# An antibody Fv against an Arachidicoccus helix-turn-helix protein

The target is a helix-turn-helix domain-containing protein from Arachidicoccus sp. B3-10: MTKETTNEEFISQKQIADILHYSVQTVIKKRKLGLINSRQFCPRGRVFIDRKKFFEEDMPRLISLANKDKL

The starting binder is an antibody Fv: VH: EVQLVESGPALVKPTQTLTLTCSFSGFSLSASGLLVSWIRQPPGKALEWLALILAFTDFDYITYSSSLKTRLTISKDTSKSQVVLTMTNMDPVDTATYYCARAQGTKGDPNIVIDLWGRGTLVTVSS VL: QPVLTQPPSASGTPGQRVTISCSGSSSIIRDYAVSWYQQVPGTAPKLLIYGNNKRPSGVPDRFSGSKSATSASLAISGLQSEDEADYYCAAFDGSRKPAWVFGGGTKLTVL

Modelled complex:
């Protein structure tokens, strides 16, 4: 590592939509259902989604749920 | 018109570092989450996944085969429309055809599939 | 590391139906879509089946896929000499870090 950053790395709901082939509205709905870990420090404020937690927890959960309905 | 082409040396000596380039046209390294993988195949043997890069404008998400991760580096060069794989400390057992491949999905389905393979490039590692 | 297991070989005569199995841990097969790739000797693989059972444009309907909780299957009906190839199952495993998992491949011989 050439440089350590102290900032948390985030991923946007638009980027998540692109990864999962959803609309942004679908991503917002799934987040509000508790399927995507997120923080919102103020009502109607910016939503923060941790990048590492998304890829390690949220994405696997969403893919698994989508496939369970097909069996 | 959509293509992936691998390039790199055909012959590498043991202990040398291999650098492979995947050049692509007809699609872009966009902020929309392009996913490119490297996969190899030793002669007469099975496909083996090496690494992937999920590319965005402001970051890249990268994973490596756990058995090879200390030897592999994957990166992108947006200006050249390329993805680059570097593999250190080459050994004769690493002789294989190396493929780059693009994965895509369909609207409303979070599953992805490799829909485009490059033609492959044979790399021989011998003294 | 997750593994997908295929029989190393399969065979049939023209006109017959052949199946190729792909087994793995229930979490991979159950939770992720299986795709199949055909590789004619000397060429790159090409997509044959995606989403467990869907065919891309240009793939004949005699190729079909199915999946249960612990295994996936590729079926080839009306076997033809040009079907002689290697066949690989694969899944995109997101259970830890995103990764492709390939089966060991099945060499299909048309007798």
């Amino acid at each position: 590592m050439t440089k350590e950053t102290t900032n948390e790395e985030f991923i946007s709901q638009k980027q998540i939509a692109d990864i999962l082939h959803y609309s942004v509205q679908t991503v917002i709905k799934k987040r509000k259902l508790g399927l995507i870990n997120s923080r919102q420090f103020c009502p109607r404020g910016r939503v923060f989604i941790d990048r590492k937690k998304f890829f390690e927890e949220d994405m696997p959960r969403l893919i698994s749920l989508a496939n369970k309905d097909k069996l | 018109e959509v293509q992936l082409v691998e390039s790199g040396p055909a012959l590498v000596k043991p202990t040398q570092t291999l650098t492979l380039t995947c050049s692509f046209s007809g699609f872009s390294l966009s902020a929309s989450g392009l996913l490119v993988s490297w996969i190899r195949q030793p002669p007469g043997k099975a496909l083996e996944w090496l690494a992937l890069i999920l590319a965005f404008t402001d970051f890249d998400y990268i994973t490596y085969s756990s058995s090879l991760k200390t030897r592999l580096t994957i990166s992108k060069d947006t200006s050249k429309s390329q993805v680059v794989l570097t593999m250190t400390n080459m050994d004769p057992v690493d002789t294989a055809t190396y493929y780059c491949a693009r994965a895509q999905g369909t609207k409303g389905d979070p599953n992805i599939v490799i829909d485009l393979w490059g033609r492959g490039t044979l790399v021989t590692v011998s003294s | 590391q997750p593994v997908l297991t295929q029989p190393p070989s399969a065979s049939g005569t023209p006109g017959q139906r052949v199946t190729i199995s792909c087994s793995g841990s229930s979490s991979i097969i159950r939770d992720y879509a299986v795709s199949w790739y055909q590789q004619v000797p000397g060429t790159a693989p090409k997509l044959l089946i995606y989403g467990n059972n869907k065919r891309p444009s240009g793939v004949p309907d005699r190729f079909s896929g199915s999946k249960s909780a612990t295994s996936a299957s590729l079926a080839i009906s009306g076997l033809q000499s040009e079907d002689e190839a290697d066949y690989y199952c694969a899944a995109f495993d997101g259970s830890r870090k995103p990764a492709w998992v390939f089966g060991g491949g099945t060499k299909l011989t048309v007798l």

The site is mostly helical. One side includes target I11, Q15, D18, I19 and the H21–Y22 loop, and the other runs from R51 to L71, presenting hydrophobic F55, M59, P60 and I63 ahead of polar S64, N67, K68 and K70. Numbering is sequential along each chain.

Structures and outcomes alike are computed, with each effect drawn from a comparison of predicted interfaces. Each variant is built on and judged against the current lead, initially the starting binder.

## The F55 patch and the H21 loop

The variant combining heavy-chain Y61W with light-chain G94W and R96N is predicted to engage the target far less strongly than the current lead. In the lead, heavy-chain Y61 packs against target F55, while light-chain G94 grazes target P60 and light-chain R96 grazes target F55 and E56. The tryptophans may crowd this patch, but the variant has no reliable pose to show which substitution matters.

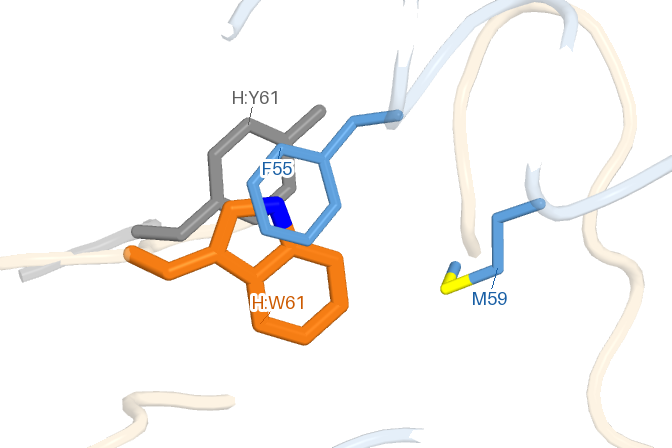
Heavy-chain Y61W, overlaid on the lead's pose, beside target F55 and M59, with the old side chain gray, the new one orange and target residues blue. Only one of the repeated predictions is pictured each time, with dashes for its possible hydrogen bonds; a bond that most other predictions lack is treated as absent in the text.

Engineered into the current lead, heavy-chain S32N and G108Y sharply loosen predicted binding. In the lead, S32 just reaches target D18, and G108 forms a hydrogen bond with target H21, backbone to backbone. Tyrosine may disturb a loop shape that glycine permits, though the variant's pose is uncertain and neither change is tested alone.

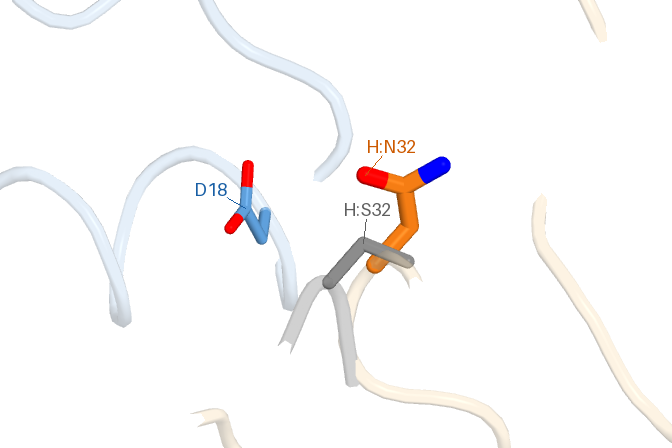
Heavy-chain S32N, overlaid on the lead's pose, beside target D18.

## The helix around P60 and I63

Modeling suggests that, upon light-chain Y32D, the binder loses much of its affinity. The tyrosine rests on target I63, and with aspartate no dependable pose emerges. A short, charged side chain is probably a poor substitute for a ring covering a hydrophobic residue.

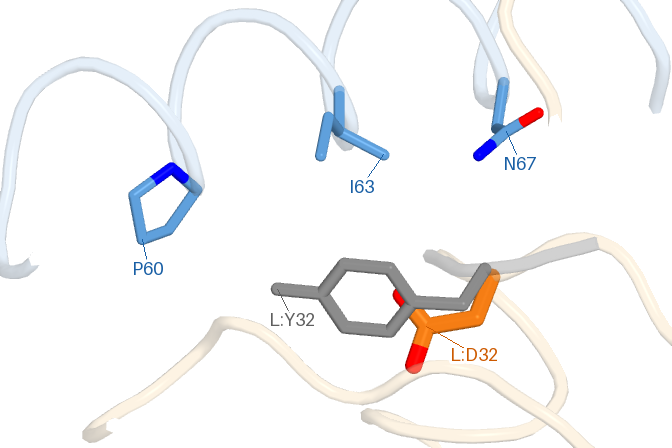
Light-chain Y32D, overlaid on the lead's pose, near target P60, I63 and N67.

According to the prediction, the light-chain S95V variant binds worse than the current lead. Serine only skims target P60, and valine makes no consistent target contact. So small a change in contacts does not explain the loss.

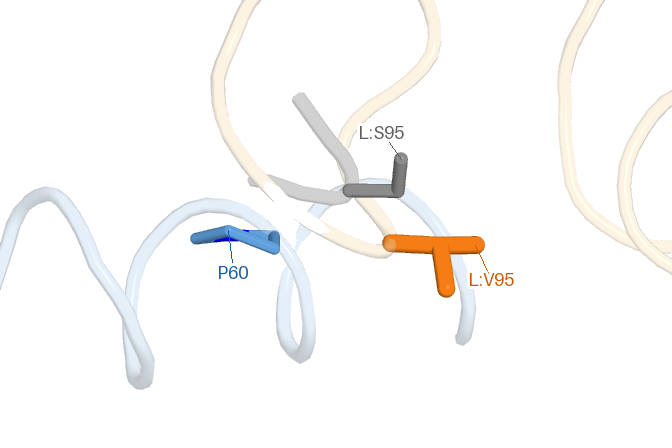
Light-chain S95V near target P60.

For predicted binding, heavy-chain Y61F together with G108Y is strongly detrimental. Phenylalanine keeps the ring that meets target F55 but drops the hydroxyl, while tyrosine again replaces the glycine bonded to target H21. The variant cannot be placed reliably. Its shared G108Y substitution casts suspicion on that position without clearing Y61F.

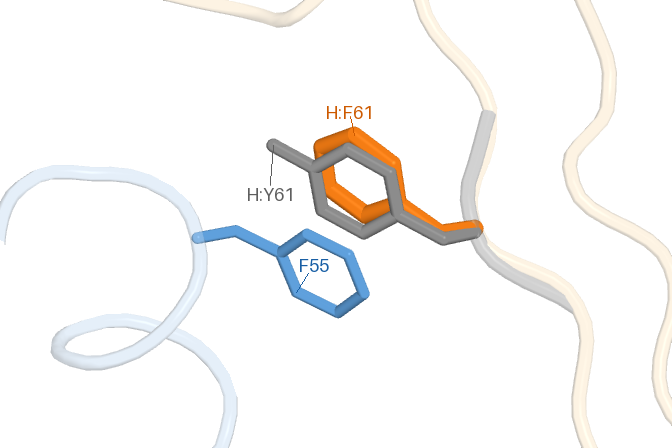
Heavy-chain Y61F, overlaid on the lead's pose, beside target F55.

## The S64 edge and the I11 patch

With light-chain D31R, the modeled binder may well hold the target less avidly. Arginine keeps the backbone hydrogen bond to target N67 but loses aspartate's packing against target S64. A long, positive side chain may fit poorly here, close to target K68.

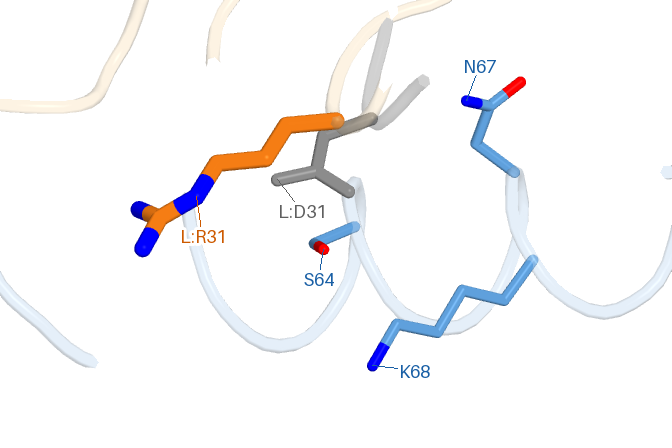
Light-chain D31R near target S64, N67 and K68.

The variant carrying heavy-chain F59W and light-chain D31N is predicted to engage the target more strongly, and it becomes the current lead. Heavy-chain F59 packs against target I11 and R51; tryptophan keeps these contacts, extends to Q15 and F55, and hydrogen-bonds to Q15. Light-chain N31, about the size of aspartate but neutral, preserves the contacts with target S64 and N67 and adds a hydrogen bond to S64. Either substitution could account for the gain.

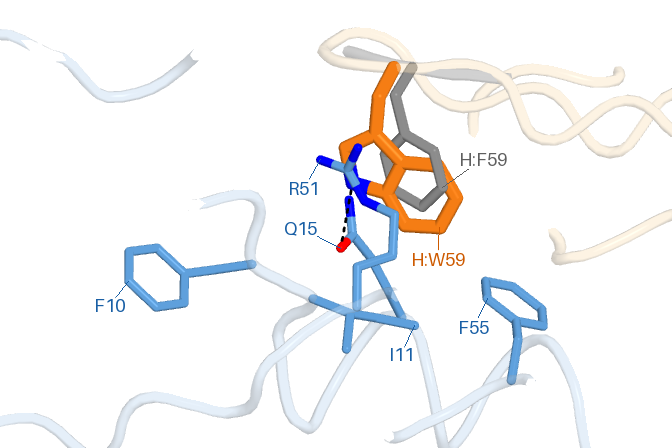
Heavy-chain F59W among target F10, I11, Q15, R51 and F55.

## The hydrophobic face from F55 to I63

Introduced into the current lead, heavy-chain T106S and light-chain Y32D greatly loosen predicted binding. Heavy-chain position 106 brushes target H21 with either side chain, but light-chain D32 only grazes target I63 and N67 where tyrosine packed against I63. Heavy-chain Q104 settles against target H21, while heavy-chain G108 loses its backbone bond there. Given its earlier result alone, Y32D could explain the decline.

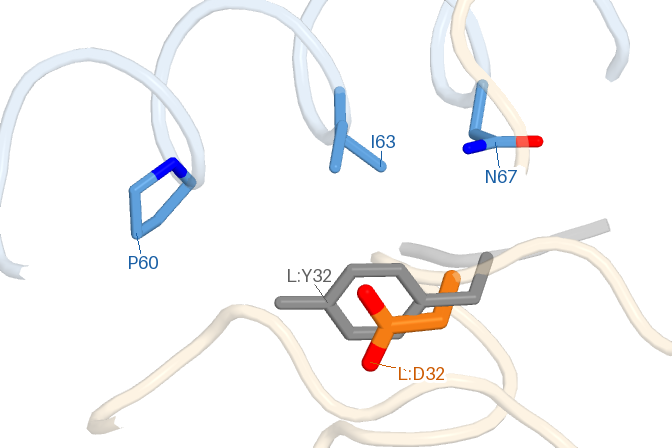
Light-chain Y32D near target P60, I63 and N67.

Modeling suggests that, upon heavy-chain F56A and Y61F with light-chain G94R, affinity falls steeply. Alanine removes the heavy-chain ring lying on target Q15 and I19, and arginine puts bulk and charge where light-chain glycine skims target F55 and P60. Both are plausible costs, but no trustworthy pose emerges, and neither can be separated from Y61F.

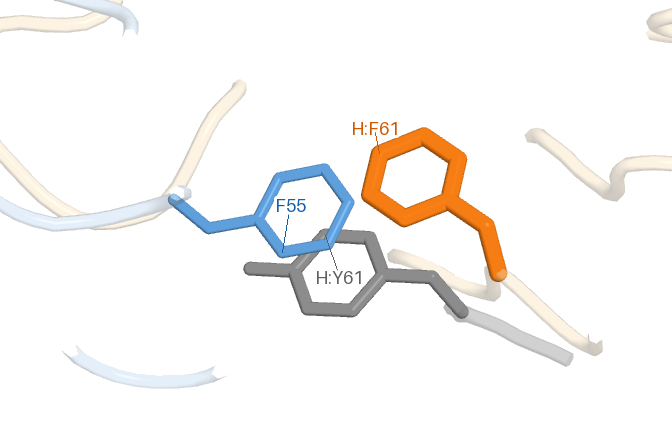
Heavy-chain Y61F, overlaid on the lead's pose, beside target F55.

According to the prediction, the variant with heavy-chain Y61F and light-chain Y32V binds far worse than the current lead. These tyrosines cover target F55 and I63, respectively, and the variant's pose is unresolved. Valine is hydrophobic but may be too short to replace the ring, although the lost heavy-chain hydroxyl could also matter.

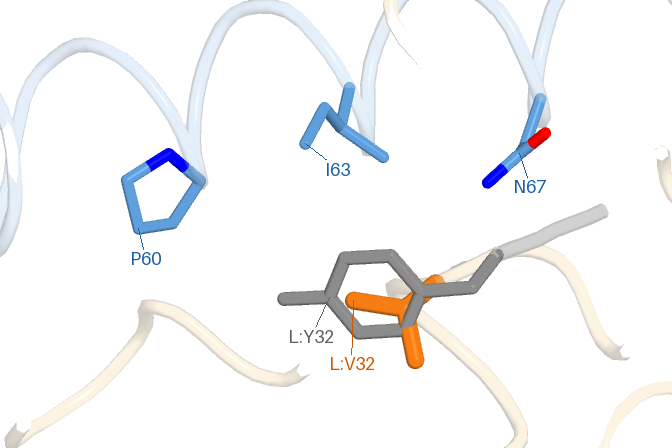
Light-chain Y32V near target P60, I63 and N67.

For predicted binding, light-chain G94A is beneficial, and it is carried into the current lead. Glycine lightly contacts target F55 and P60; alanine also reaches M59 and I63, still lightly. Heavy-chain D109 gains a backbone hydrogen bond to target H21 as well. A methyl group may fill a small hydrophobic gap or steady the loop, in a space perhaps too tight for tryptophan or arginine.

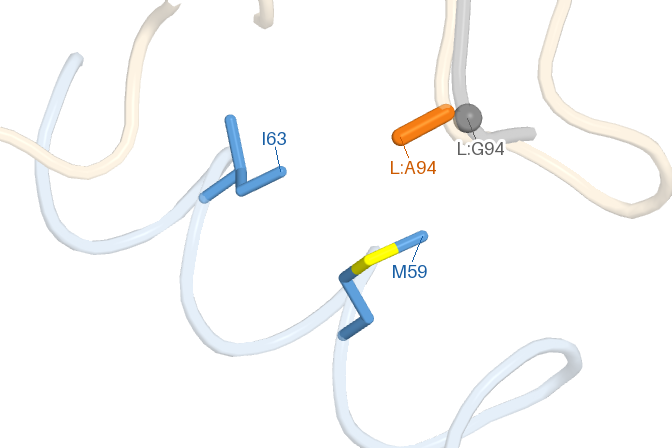
Light-chain G94A beside target M59 and I63.

## The I19 patch and the CDR-H3 contacts

With heavy-chain L54I, W59F and Q104G, the modeled binder may well hold the target more avidly, and this variant becomes the current lead. Heavy-chain I54 touches target I19 and F55 more lightly than leucine did, and the restored F59 keeps target I11 and R51 but gives up Q15 and F55. Heavy-chain position 104 still only grazes target H21.

The gains lie elsewhere: heavy-chain S32 hydrogen-bonds to target D18, and light-chain F92 and A94 pack against target M59 and P60, respectively. The Fv may be seating differently, but no single substitution can take the credit.

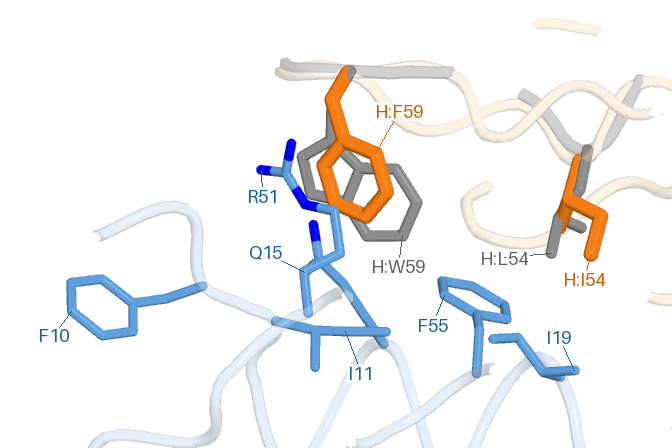
Heavy-chain W59F and L54I among target F10, I11, Q15, I19, R51 and F55.

The heavy-chain F56T, G104Q and P110Y variant is predicted to engage the target far less strongly than the current lead. Threonine retains little of the ring's packing on target Q15 and I19. Proline nestles among target L20, Y22, I63 and A66, whereas tyrosine packs against only Y22 and A66, suggesting a poorer fit.

Heavy-chain Q104 gains a hydrogen bond to target H21, but G108 and D109 lose theirs, and heavy-chain S32 releases target D18. New contacts from heavy-chain I54 to target I19 and light-chain N31 to target K68 apparently do not compensate.

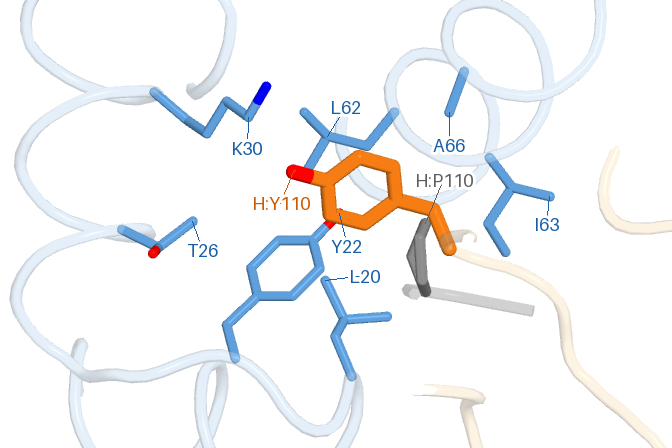
Heavy-chain P110Y among target L20, Y22, T26, K30, L62, I63 and A66.

Engineered into the current lead, heavy-chain P110G and light-chain R30F loosen predicted binding. Glycine leaves proline's hydrophobic pocket largely unfilled. Light-chain F30 removes a positive charge near target K68 and trades packing on L71 for packing on K68 and a backbone bond to N67.

Light-chain N52 and K67 also bond to target N67, and light-chain F92 gains target I63. However, heavy-chain D109 and N111 lose bonds to target H21 and N67, respectively, and light-chain N31 loses its packing on target S64. The emptied pocket is a plausible, unisolated cause.

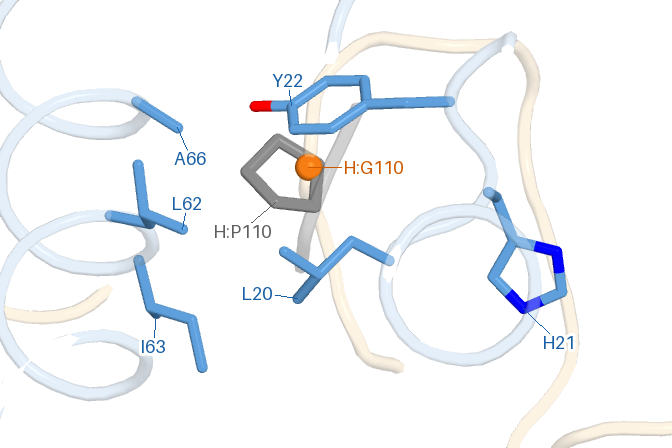
Heavy-chain P110G among target L20, H21, Y22, L62, I63 and A66.

Modeling suggests that, upon heavy-chain G108R and N111D, the binder loses a great deal of affinity. Arginine merely brushes target H21 and Y22, without glycine's backbone bond. Aspartate forms a salt bridge with target K70 but surrenders asparagine's hydrogen bonds to H21 and N67.

Heavy-chain D109 packs against target K70 but also loses its bond to H21. Light-chain R30 leaves target L71 and, along with light-chain N52, bonds to target N67. These gains seem unable to replace the bonds around target H21.

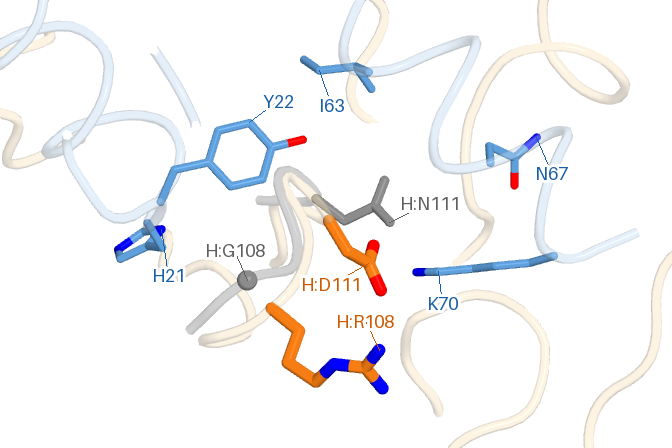
Heavy-chain N111D and G108R near target H21, Y22, I63, N67 and K70.

## The whole interface

The best design overall carries heavy-chain L54I and Q104G with light-chain D31N and G94A: VH: EVQLVESGPALVKPTQTLTLTCSFSGFSLSASGLLVSWIRQPPGKALEWLALIIAFTDFDYITYSSSLKTRLTISKDTSKSQVVLTMTNMDPVDTATYYCARAGGTKGDPNIVIDLWGRGTLVTVSS VL: QPVLTQPPSASGTPGQRVTISCSGSSSIIRNYAVSWYQQVPGTAPKLLIYGNNKRPSGVPDRFSGSKSATSASLAISGLQSEDEADYYCAAFDASRKPAWVFGGGTKLTVL

It is predicted to bind far better than the starting Fv, with a confidently modeled interface.

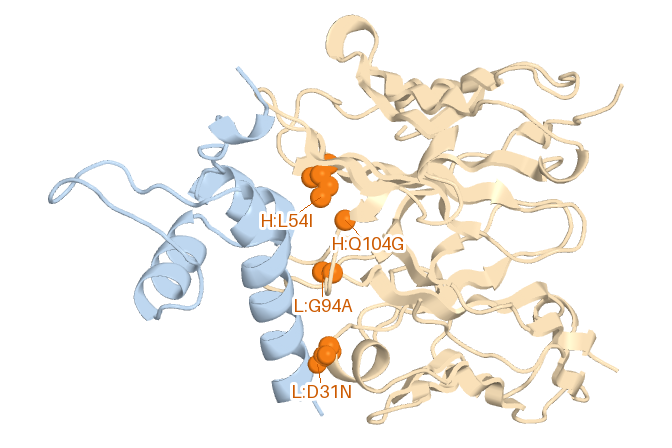
The final complex, with the target pale blue, the binder pale orange and side chains that differ from the start as orange spheres.

The predictions favor closely fitted cover for the target's hydrophobic surface: light-chain Y32 on I63, light-chain F92 on M59, small light-chain A94 at P60, and compact heavy-chain P110 among L20, Y22, I63 and A66. Aromatic heavy-chain F56, F59 and Y61 cover target I19, I11 and F55, respectively.

They also favor hydrogen bonds to target H21 from heavy-chain G105, G108, D109 and N111, with D109 pairing with target K70 and N111 with target N67. Short polar side chains suit the edges, with heavy-chain S32 at target D18, heavy-chain D58 at target Q15 and light-chain N31 at target S64.

The clearest substitutions to avoid, each tested alone, are light-chain Y32D, D31R and S95V. Changes to heavy-chain F56, Y61, G108 or P110, and bulky residues at light-chain 94, also fare poorly in the predictions, though that evidence comes only from combined substitutions.